# Fitting an antibody to an arginine-rich face of a DUF4224 protein

Arginine poses a double problem for a binder: its charged tip needs a polar partner, while its long stem offers a surface for packing. This site, on a DUF4224 domain-containing protein from Alcaligenaceae, mixed several arginines with glutamates and small nonpolar patches across a helix and nearby loops.

Target: MPETSILLKRPELEELTGTKQPLRMAAWLERRHWVYEPPERRGEIPKVSRQHFEDRMSGKSTTPRRSGPRVDFFLTS

Starting antibody Fv: VH: EVKLQESGGGLVQPGGSMKLSCVASGFTFSDYDMSWVRQSPEKGLEWVAEIENKAQNYATHYAESVKGKFIISRDDSKSRLYLQMNSLRAEDTGIYYCVLFDEDSFGIGYWGQGTSVTVSS VL: DIQLTQSPAFMAASPGEKVTITCSVSSSIRKIFFHWYQQKSETSPKPWIYGTSNLASGVPVRFSGSGSGTSYSLTISSMEAEDAATYYCQQNLQFPYTFGGGTKLEIK

Backbone model:
């Protein structure tokens, strides 16, 4: 089976946020309390985990977790 | 180099109308959201309106103070941004700037020179 | 709406002095949504510091920005005559985009 990316790809973020502009994507995510890592470089998209996206779209609780290492989630895949 | 040039300001009577224009160059106009920001001594800098790019179906946003009075529009083929201002009142007096908030560069605003609007009897 | 409150509204500094201008934001925002502009007399505002701490092109290295959450600042390490201007903070997280009231900085 093809590998599924652990992060949302640009077309998926464009569809989710309704914009192609990275800072506007980040603003959309921020206002709706999504968990994301902000862009670090010009033109870079925000990083949203596929698991977080799936949890939010399934209706499960997605209350942001303010403790524990979110970096482990992005780095261990 | 981003260049923005406003025109169309001047003196207008209360209750009157005026249409501002901005010609843009140095970037692919249809790819960017465009805004109007005004400046007055009493209220300082005040964002007025924004029209989103072609990919976002030209969605519009307005400050509450101008909703129902002002209409933002654009013509991508001419690289022009417009602001139709209706039912003008003294509080609408100020310098009106065409602004590109460049989202690809963390939202830095690039401003035109401004055009002066005076609403006075 | 997100309100930005600048302090001081006016200050003067001698050449070589350190200058600090502050901006309070009514609700916490991430650094990437916070910016500074410089405006000189009879000109339009110019981008100065974006994303809290990144200098716009051509901005002297004596300028710096810092902050997070609700508290942000612009610092000039050593005041020069050309730095006399009005400085505005701005947020672009949500509409309406809002600006601080400005800090008019003069040279003594």
């Amino acid at each position: 089976m093809p590998e599924t990316s652990i992060l949302l790809k640009r077309p998926e973020l464009e569809e989710l946020t309704g914009t192609k502009q990275p800072l506007r994507m980040a603003a959309w995510l921020e206002r709706r309390h999504w968990v994301y890592e902000p862009p670090e470089r010009r033109g870079e998209i925000p990083k949203v985990s596929r698991q977080h996206f799936e949890d939010r779209m399934s209706g499960k609780s997605t209350t942001p977790r303010r403790s524990g290492p979110r970096v482990d989630f992005f780095l261990t895949s | 180099e981003v260049k923005l040039q406003e025109s169309g300001g001047g003196l207008v009577q209360p209750g009157g109308s005026m249409k501002l224009s901005c010609v843009a160059s140095g970037f692919t106009f249809s790819d960017y959201d465009m805004s109007w920001v005004r400046q007055s001594p009493e209220k300082g800098l005040e964002w007025v309106a924004e029209i989103e790019n072609k990919a976002q179906n030209y969605a519009t946003h307005y400050a509450e103070s101008v909703k129902g009075k002002f209409i933002i529009s654009r013509d991508d083929s001419k690289s022009r941004l417009y602001l139709q201002m209706n039912s003008l009142r003294a509080e609408d007096t100020g310098i009106y700037y065409c602004v590109l908030f460049d989202e690809d560069s963390f939202g830095i605003g690039y401003w035109g020179q401004g055009t002066s609007v005076t609403v006075s009897s | 709406d997100i309100q930005l409150t600048q302090s001081p509204a006016f200050m003067a500094a001698s050449p070589g002095e350190k200058v600090t201008i502050t901006c309070s934001v009514s609700s916490s925002i991430r650094k990437i949504f916070f910016h500074w502009y410089q405006q000189k007399s009879e000109t339009s505002p110019k981008p100065w510091i974006y994303g809290t701490s990144n200098l716009a092109s051509g901005v002297p290295v004596r300028f710096s920005g810092s902050g997070s959450g609700t508290s942000y600042s612009l610092t000039i390490s050593s005041m020069e005559a050309e730095d006399a201007a009005t400085y505005y903070c701005q947020q672009n997280l949500q509409f309406p985009y809002t600006f601080g009231g400005g800090t008019k900085l003069e040279i003594k």

All structures and binding changes here came from computer prediction, with nothing measured experimentally. H: and L: mark the antibody's heavy and light chains, each numbered sequentially, and unprefixed residues belong to the target. Each step was compared with the parent, the best design up to that point.

## 1. H:S105→D and L:Y97→W

H:S105 in CDR-H3 grazed R42, and L:Y97 in CDR-L3 grazed R24. Computed binding went up, and both substitutions were kept. H:D105 formed a salt bridge with R42, as did H:D102, while L:W97 packed against R24. Charge pairing and a broader ring both plausibly suited arginine, but their contributions were not separated.

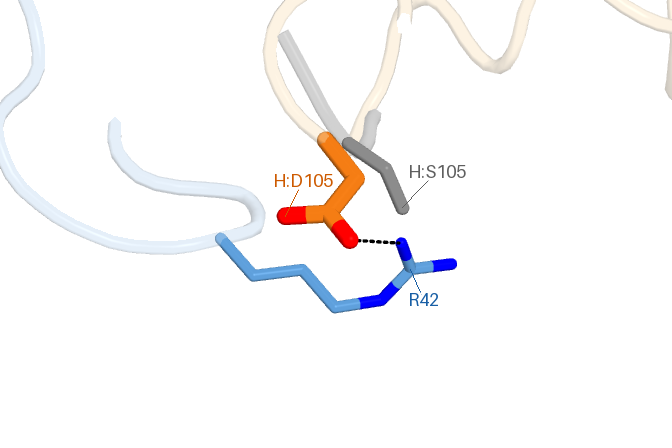
H:S105→D beside R42, with the old side chain gray, the new one orange and target residues blue. The close-ups each come from a single predicted structure, whose polar contacts are dashed; the text follows the consensus of the predictions, so the two can differ.

## 2. L:L93→V

L:L93 in CDR-L3 lay against A27, E30 and R31, its backbone hydrogen-bonded to R31. With valine, computed binding went down sharply. The hydrogen bond survived but the packing on R31 did not, suggesting that valine was too short.

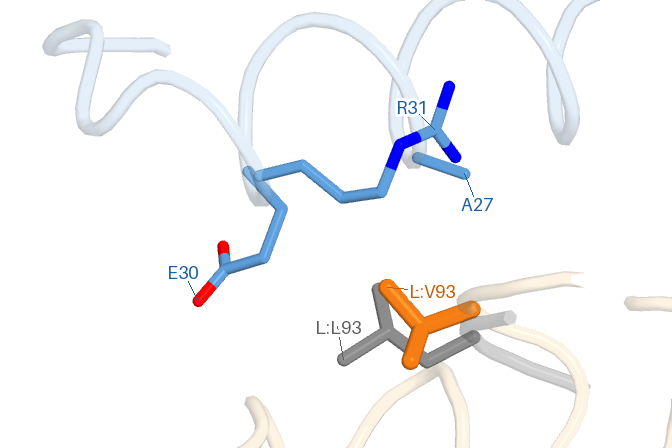
L:L93→V with A27, E30 and R31.

## 3. H:F106→T

The ring of H:F106 in CDR-H3 covered P39, E40 and R41. Computed binding stayed about level, and the parent was retained. Threonine only brushed L23, so the ring's loop contacts apparently mattered less than their extent suggested.

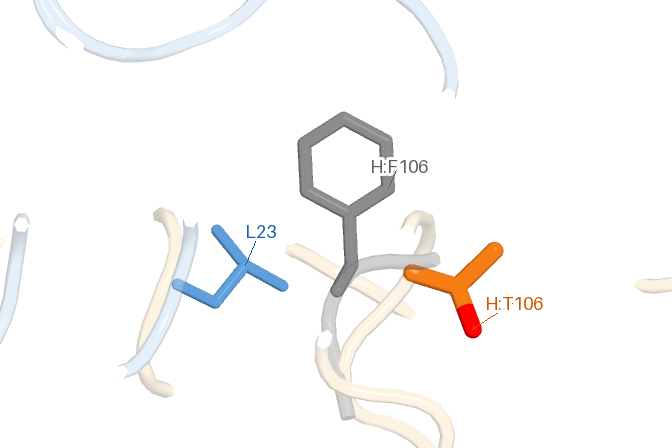
H:F106→T near L23, with the old binder laid onto the new pose.

## 4. H:D104→Q

H:D104 in CDR-H3 shared a backbone-to-backbone hydrogen bond with G43. Glutamine sent computed binding up and joined the parent. That bond persisted, and H:A55 picked up packing on K20. The contacts did not clearly explain the gain, though removing a charge from a very acidic loop may have eased internal repulsion.

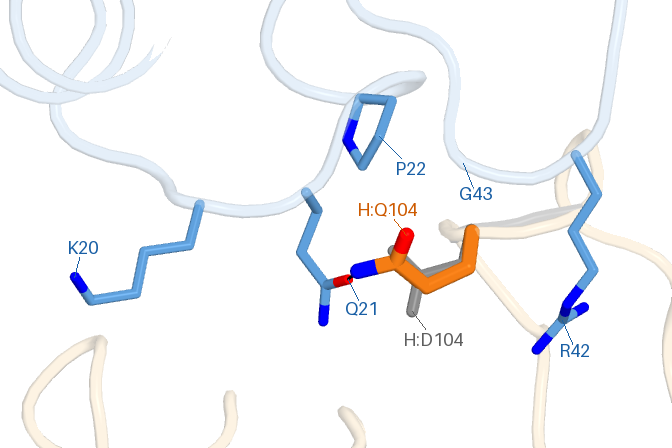
H:D104→Q among K20, Q21, P22, R42 and G43.

## 5. H:D31→Y and H:F106→Y

H:D31 in CDR-H1 had only slight contact with Q21, while H:F106 rested on P39, E40 and R41. Computed binding went far down. No reliable pose emerged, so neither the added bulk at H:31 nor the hydroxyl at H:106 could be singled out.

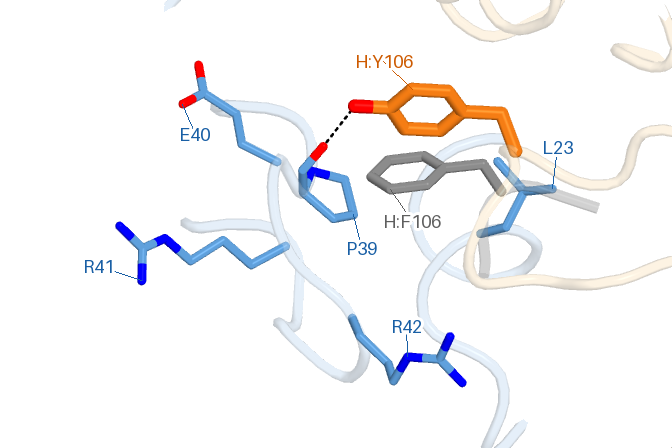
H:F106→Y with L23 and P39 through R42.

## 6. H:E103→D

H:E103 in CDR-H3 packed on Q21 and R24, salt-bridged R24 and bonded backbone to backbone with L23. Shortening it brought computed binding down. Aspartate hydrogen-bonded to the L23 backbone but lost R24, and H:D102 lost its bridge to R42. The same charge probably needed glutamate's extra methylene to reach its partner.

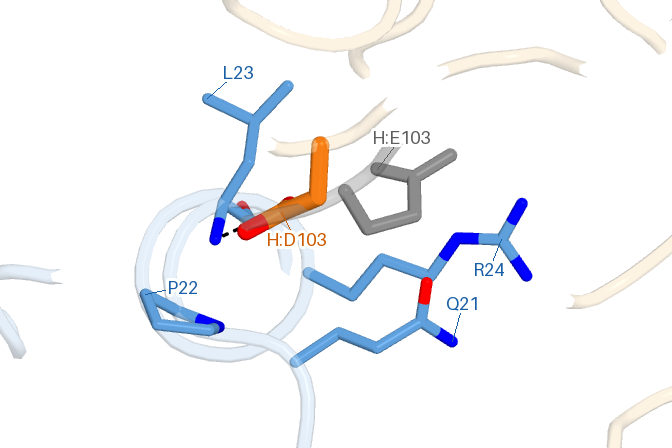
H:E103→D beside Q21, P22, L23 and R24.

## 7. L:F33→Y

L:F33 in CDR-L1 sat against L23, A26, A27 and E30 on the helix. Computed binding went down steeply. Tyrosine kept that packing and added hydrogen bonds to Y36 and the backbone of A26 and A27. These may not have repaid the cost of burying a hydroxyl in a snug, largely nonpolar patch.

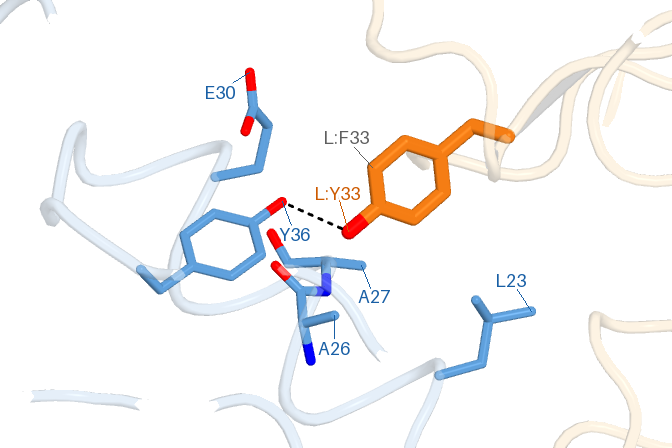
L:F33→Y with L23, A26, A27, E30 and Y36, the old binder laid onto the new pose.

## 8. L:L93→W

Here the leucine contacting A27, E30 and R31 became a much larger aromatic residue. Computed binding went a long way down, and the complex could not be placed with confidence. Alongside the valine result, this suggested a space closely matched to leucine.

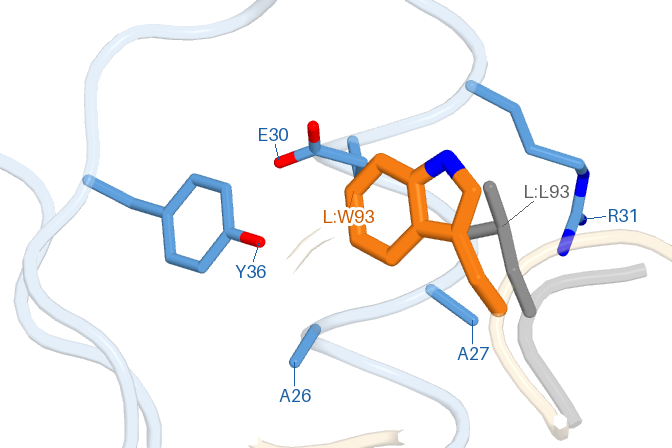
L:L93→W near A27, E30 and R31, with the variant laid onto the earlier design's pose.

## 9. L:R30→G

L:R30 in CDR-L1 salt-bridged E30, hydrogen-bonded to the Y36 backbone and packed on Y36 and P38. Without its side chain, computed binding went up, and glycine was carried forward. It scarcely reached E30, but new contacts appeared elsewhere: H:Q56 against Q21, H:Q104 against R42, and a hydrogen bond from the L:L93 backbone to R24. Contacts with G18, T19 and K20 faded. Less bulk, or less positive charge facing a basic site, perhaps let the antibody settle differently.

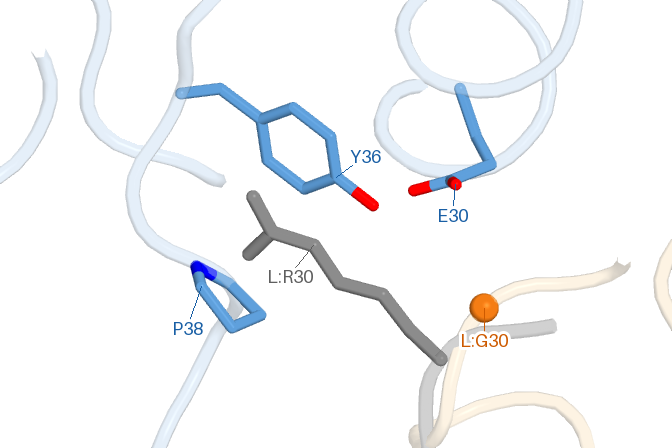
L:R30→G with E30, Y36 and P38.

## 10. L:I32→M

L:I32 in CDR-L1 leaned on P38. Methionine took computed binding down. It reached A26 and P39 as well, and heavy-chain acids gained bridges to R24, but the backbones of L:N92 and L:L93 lost their hydrogen bonds to R24. The longer side chain may have nudged the helix away from CDR-L3.

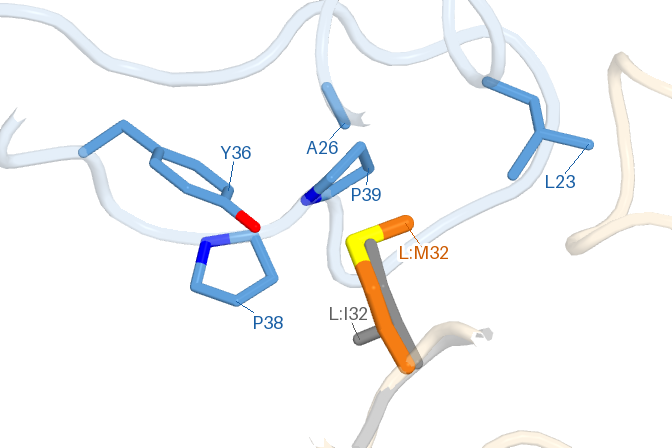
L:I32→M among L23, A26, Y36, P38 and P39.

## 11. H:E52→Q and H:E103→D

H:E52 in CDR-H2 had no consistent partner, whereas H:E103 engaged Q21 and R24. For the pair, computed binding went down. Both new residues made only glancing contacts, and CDR-H3 lost its hold on E40, R41 and G43. The shorter acid could have accounted for this, as in step 6, leaving H:E52→Q unresolved.

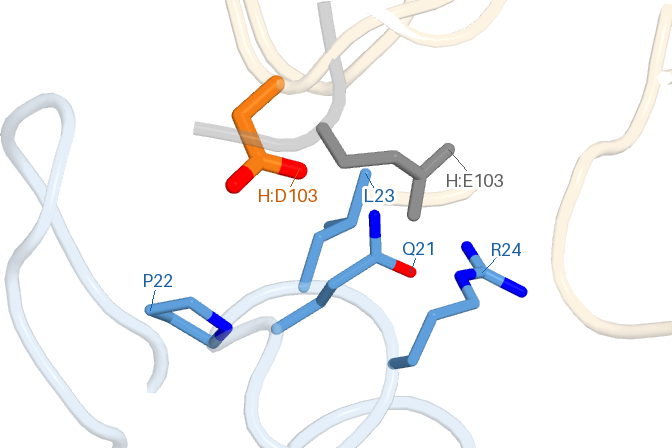
H:E103→D with target residues Q21 through R24.

## 12. L:I32→L

The isoleucine beside P38 was exchanged for its isomer. Computed binding was essentially unchanged, so the parent stood. Leucine packed on L23 instead, and H:D105 lost its bridge to R42. The position seemed to accept either branched shape more readily than methionine.

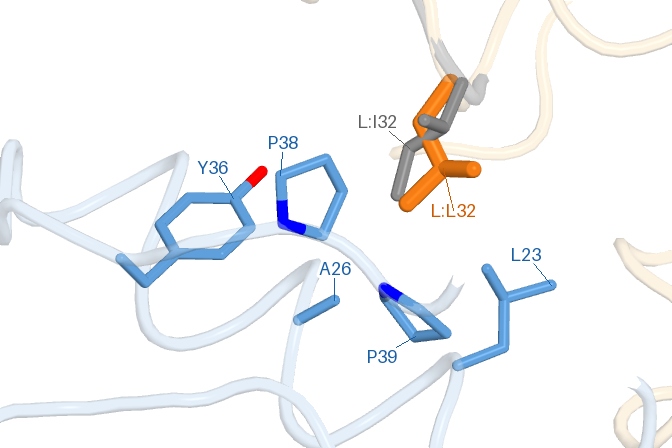
L:I32→L near L23, A26, Y36, P38 and P39.

## 13. H:E103→D and L:F95→P

H:E103 bridged to R24, while L:F95 in CDR-L3 made no lasting target contact. Computed binding went down heavily. Aspartate again lost R24, and bridges to it from H:D33 and H:E50 did not compensate. Proline also lacked a steady contact. It may have deepened the loss by distorting CDR-L3, though it was never tried alone.

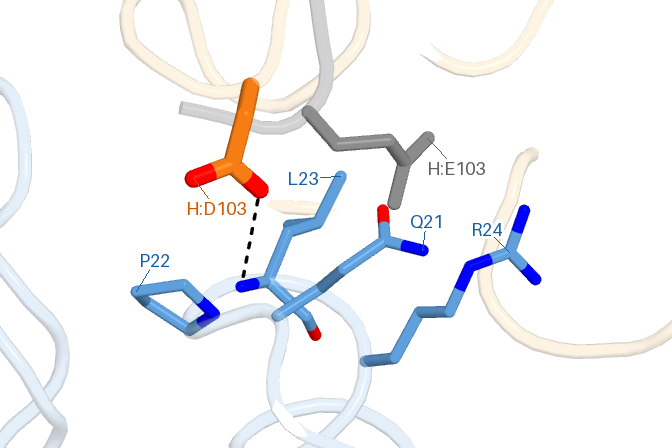
H:E103→D alongside Q21, P22, L23 and R24.

## 14. H:D105→T and L:N92→L

H:D105 paired with R42, and the backbone of L:N92 in CDR-L3 hydrogen-bonded to R24. The outcome was a large step down in computed binding, with no dependable pose. Threonine removed a complementary charge, and leucine might have disturbed the loop's shape; either could have been responsible.

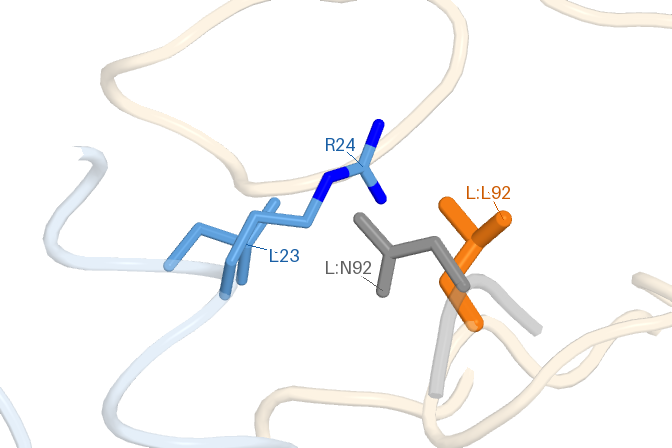
L:N92→L with L23 and R24.

## 15. L:I29→R

L:I29 in CDR-L1 only skimmed E30. Arginine drove computed binding far down and left the pose uncertain. So slight a contact hardly explained this, but isoleucine here often anchors the loop in the antibody's core, where a charge would fit poorly.

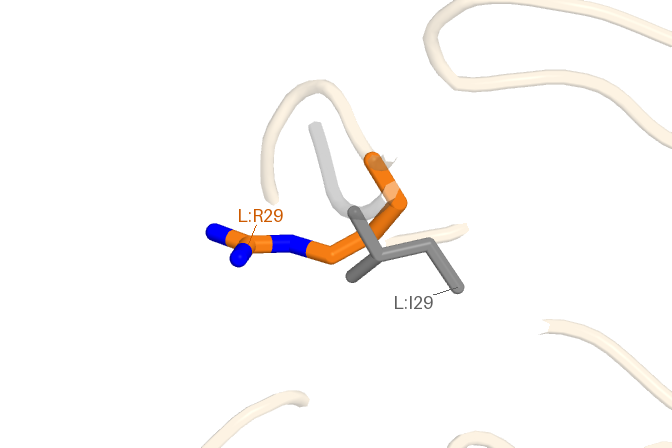
L:I29→R, with the variant laid onto the earlier design's pose and no target residue close enough to draw.

## 16. L:I29→L and L:L93→R

L:I29 lay at the fringe near E30. L:L93 packed on A27, E30 and R31, with backbone bonds to R24 and R31. Computed binding went down markedly, and no convincing pose was found. Arginine beside R31 was a plausible cause, given the other L:93 results, but the milder L:29 change could not be cleared.

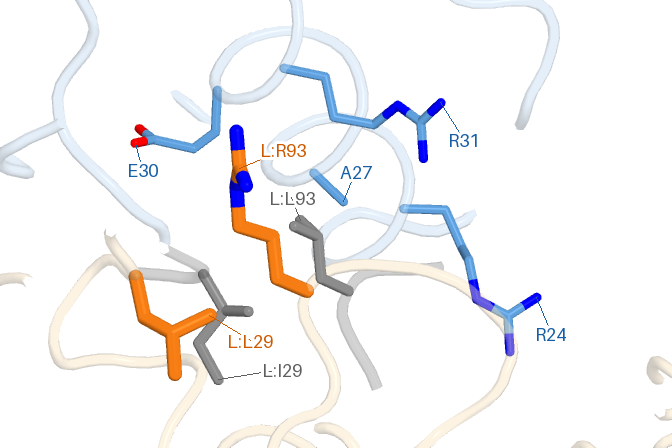
L:L93→R and L:I29→L with R24, A27, E30 and R31.

## 17. H:D102→K and L:I29→R

H:D102 in CDR-H3 salt-bridged R42, and L:I29 had its marginal contact with E30. Together the substitutions sent computed binding sharply down, without a trustworthy pose. Lysine would be expected to repel R42, but L:I29→R alone had already caused a large loss, obscuring any effect of the charge reversal.

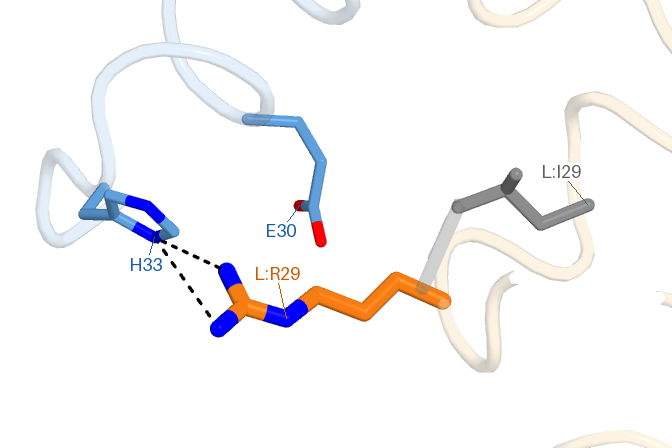
L:I29→R with target residues E30 and H33.

## 18. L:F33→Y

This substitution returned in a parent now carrying L:G30, with phenylalanine still against L23, A26, A27 and E30. Once more, computed binding went far down. Tyrosine hydrogen-bonded to the A26 and A27 backbone, the pose shifted, and the bridges from H:E103 to R24 and H:D102 to R42 disappeared. The repeat strengthened the inference that this patch poorly accommodated a hydroxyl.

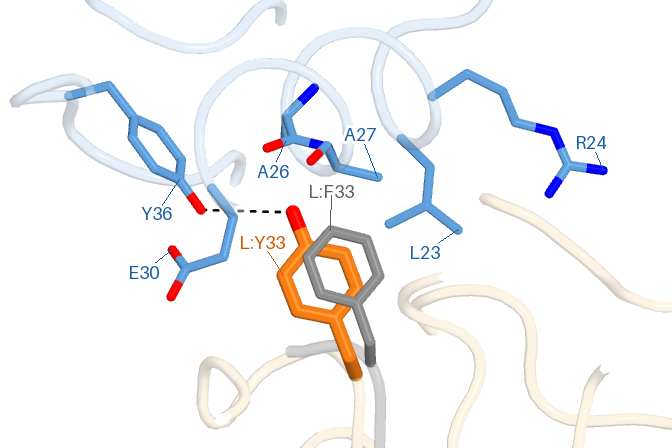
L:F33→Y with L23, R24, A26, A27, E30 and Y36.

## What this target wanted from a binder

The best design came from step 9 and carried H:D104→Q, H:S105→D, L:R30→G and L:Y97→W. Its computed binding was far above the starting design's, although the modelled interface was only moderately confident.

Final antibody Fv: VH: EVKLQESGGGLVQPGGSMKLSCVASGFTFSDYDMSWVRQSPEKGLEWVAEIENKAQNYATHYAESVKGKFIISRDDSKSRLYLQMNSLRAEDTGIYYCVLFDEQDFGIGYWGQGTSVTVSS VL: DIQLTQSPAFMAASPGEKVTITCSVSSSIGKIFFHWYQQKSETSPKPWIYGTSNLASGVPVRFSGSGSGTSYSLTISSMEAEDAATYYCQQNLQFPWTFGGGTKLEIK

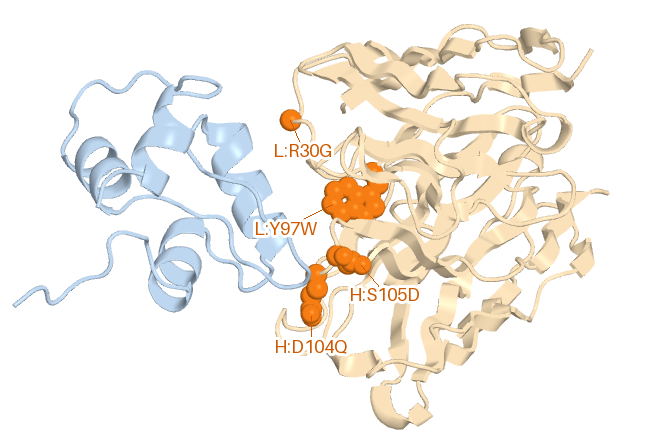
The final complex, target pale blue and binder pale orange, with side chains that differ from the start as orange spheres.

The predictions favored well-placed acids facing the arginines: glutamate at H:103 for R24 and, less directly tested, aspartates at H:102 and H:105 for R42. Tryptophan at L:97 against R24 helped as part of a pair with H:D105, and neutral glutamine was preferred at H:104.

On the helix, they favored precisely sized nonpolar residues, phenylalanine at L:33 and leucine at L:93. Nearby, glycine outdid arginine at L:30, L:32 accepted isoleucine or leucine, and the ring at H:106 appeared dispensable.

They argued against shortening H:E103, adding a hydroxyl at L:33, resizing L:L93, and placing methionine at L:32 or arginine at L:29. Extra hydrogen bonds or salt bridges did not reliably raise computed binding, especially when existing contacts with R24 were lost.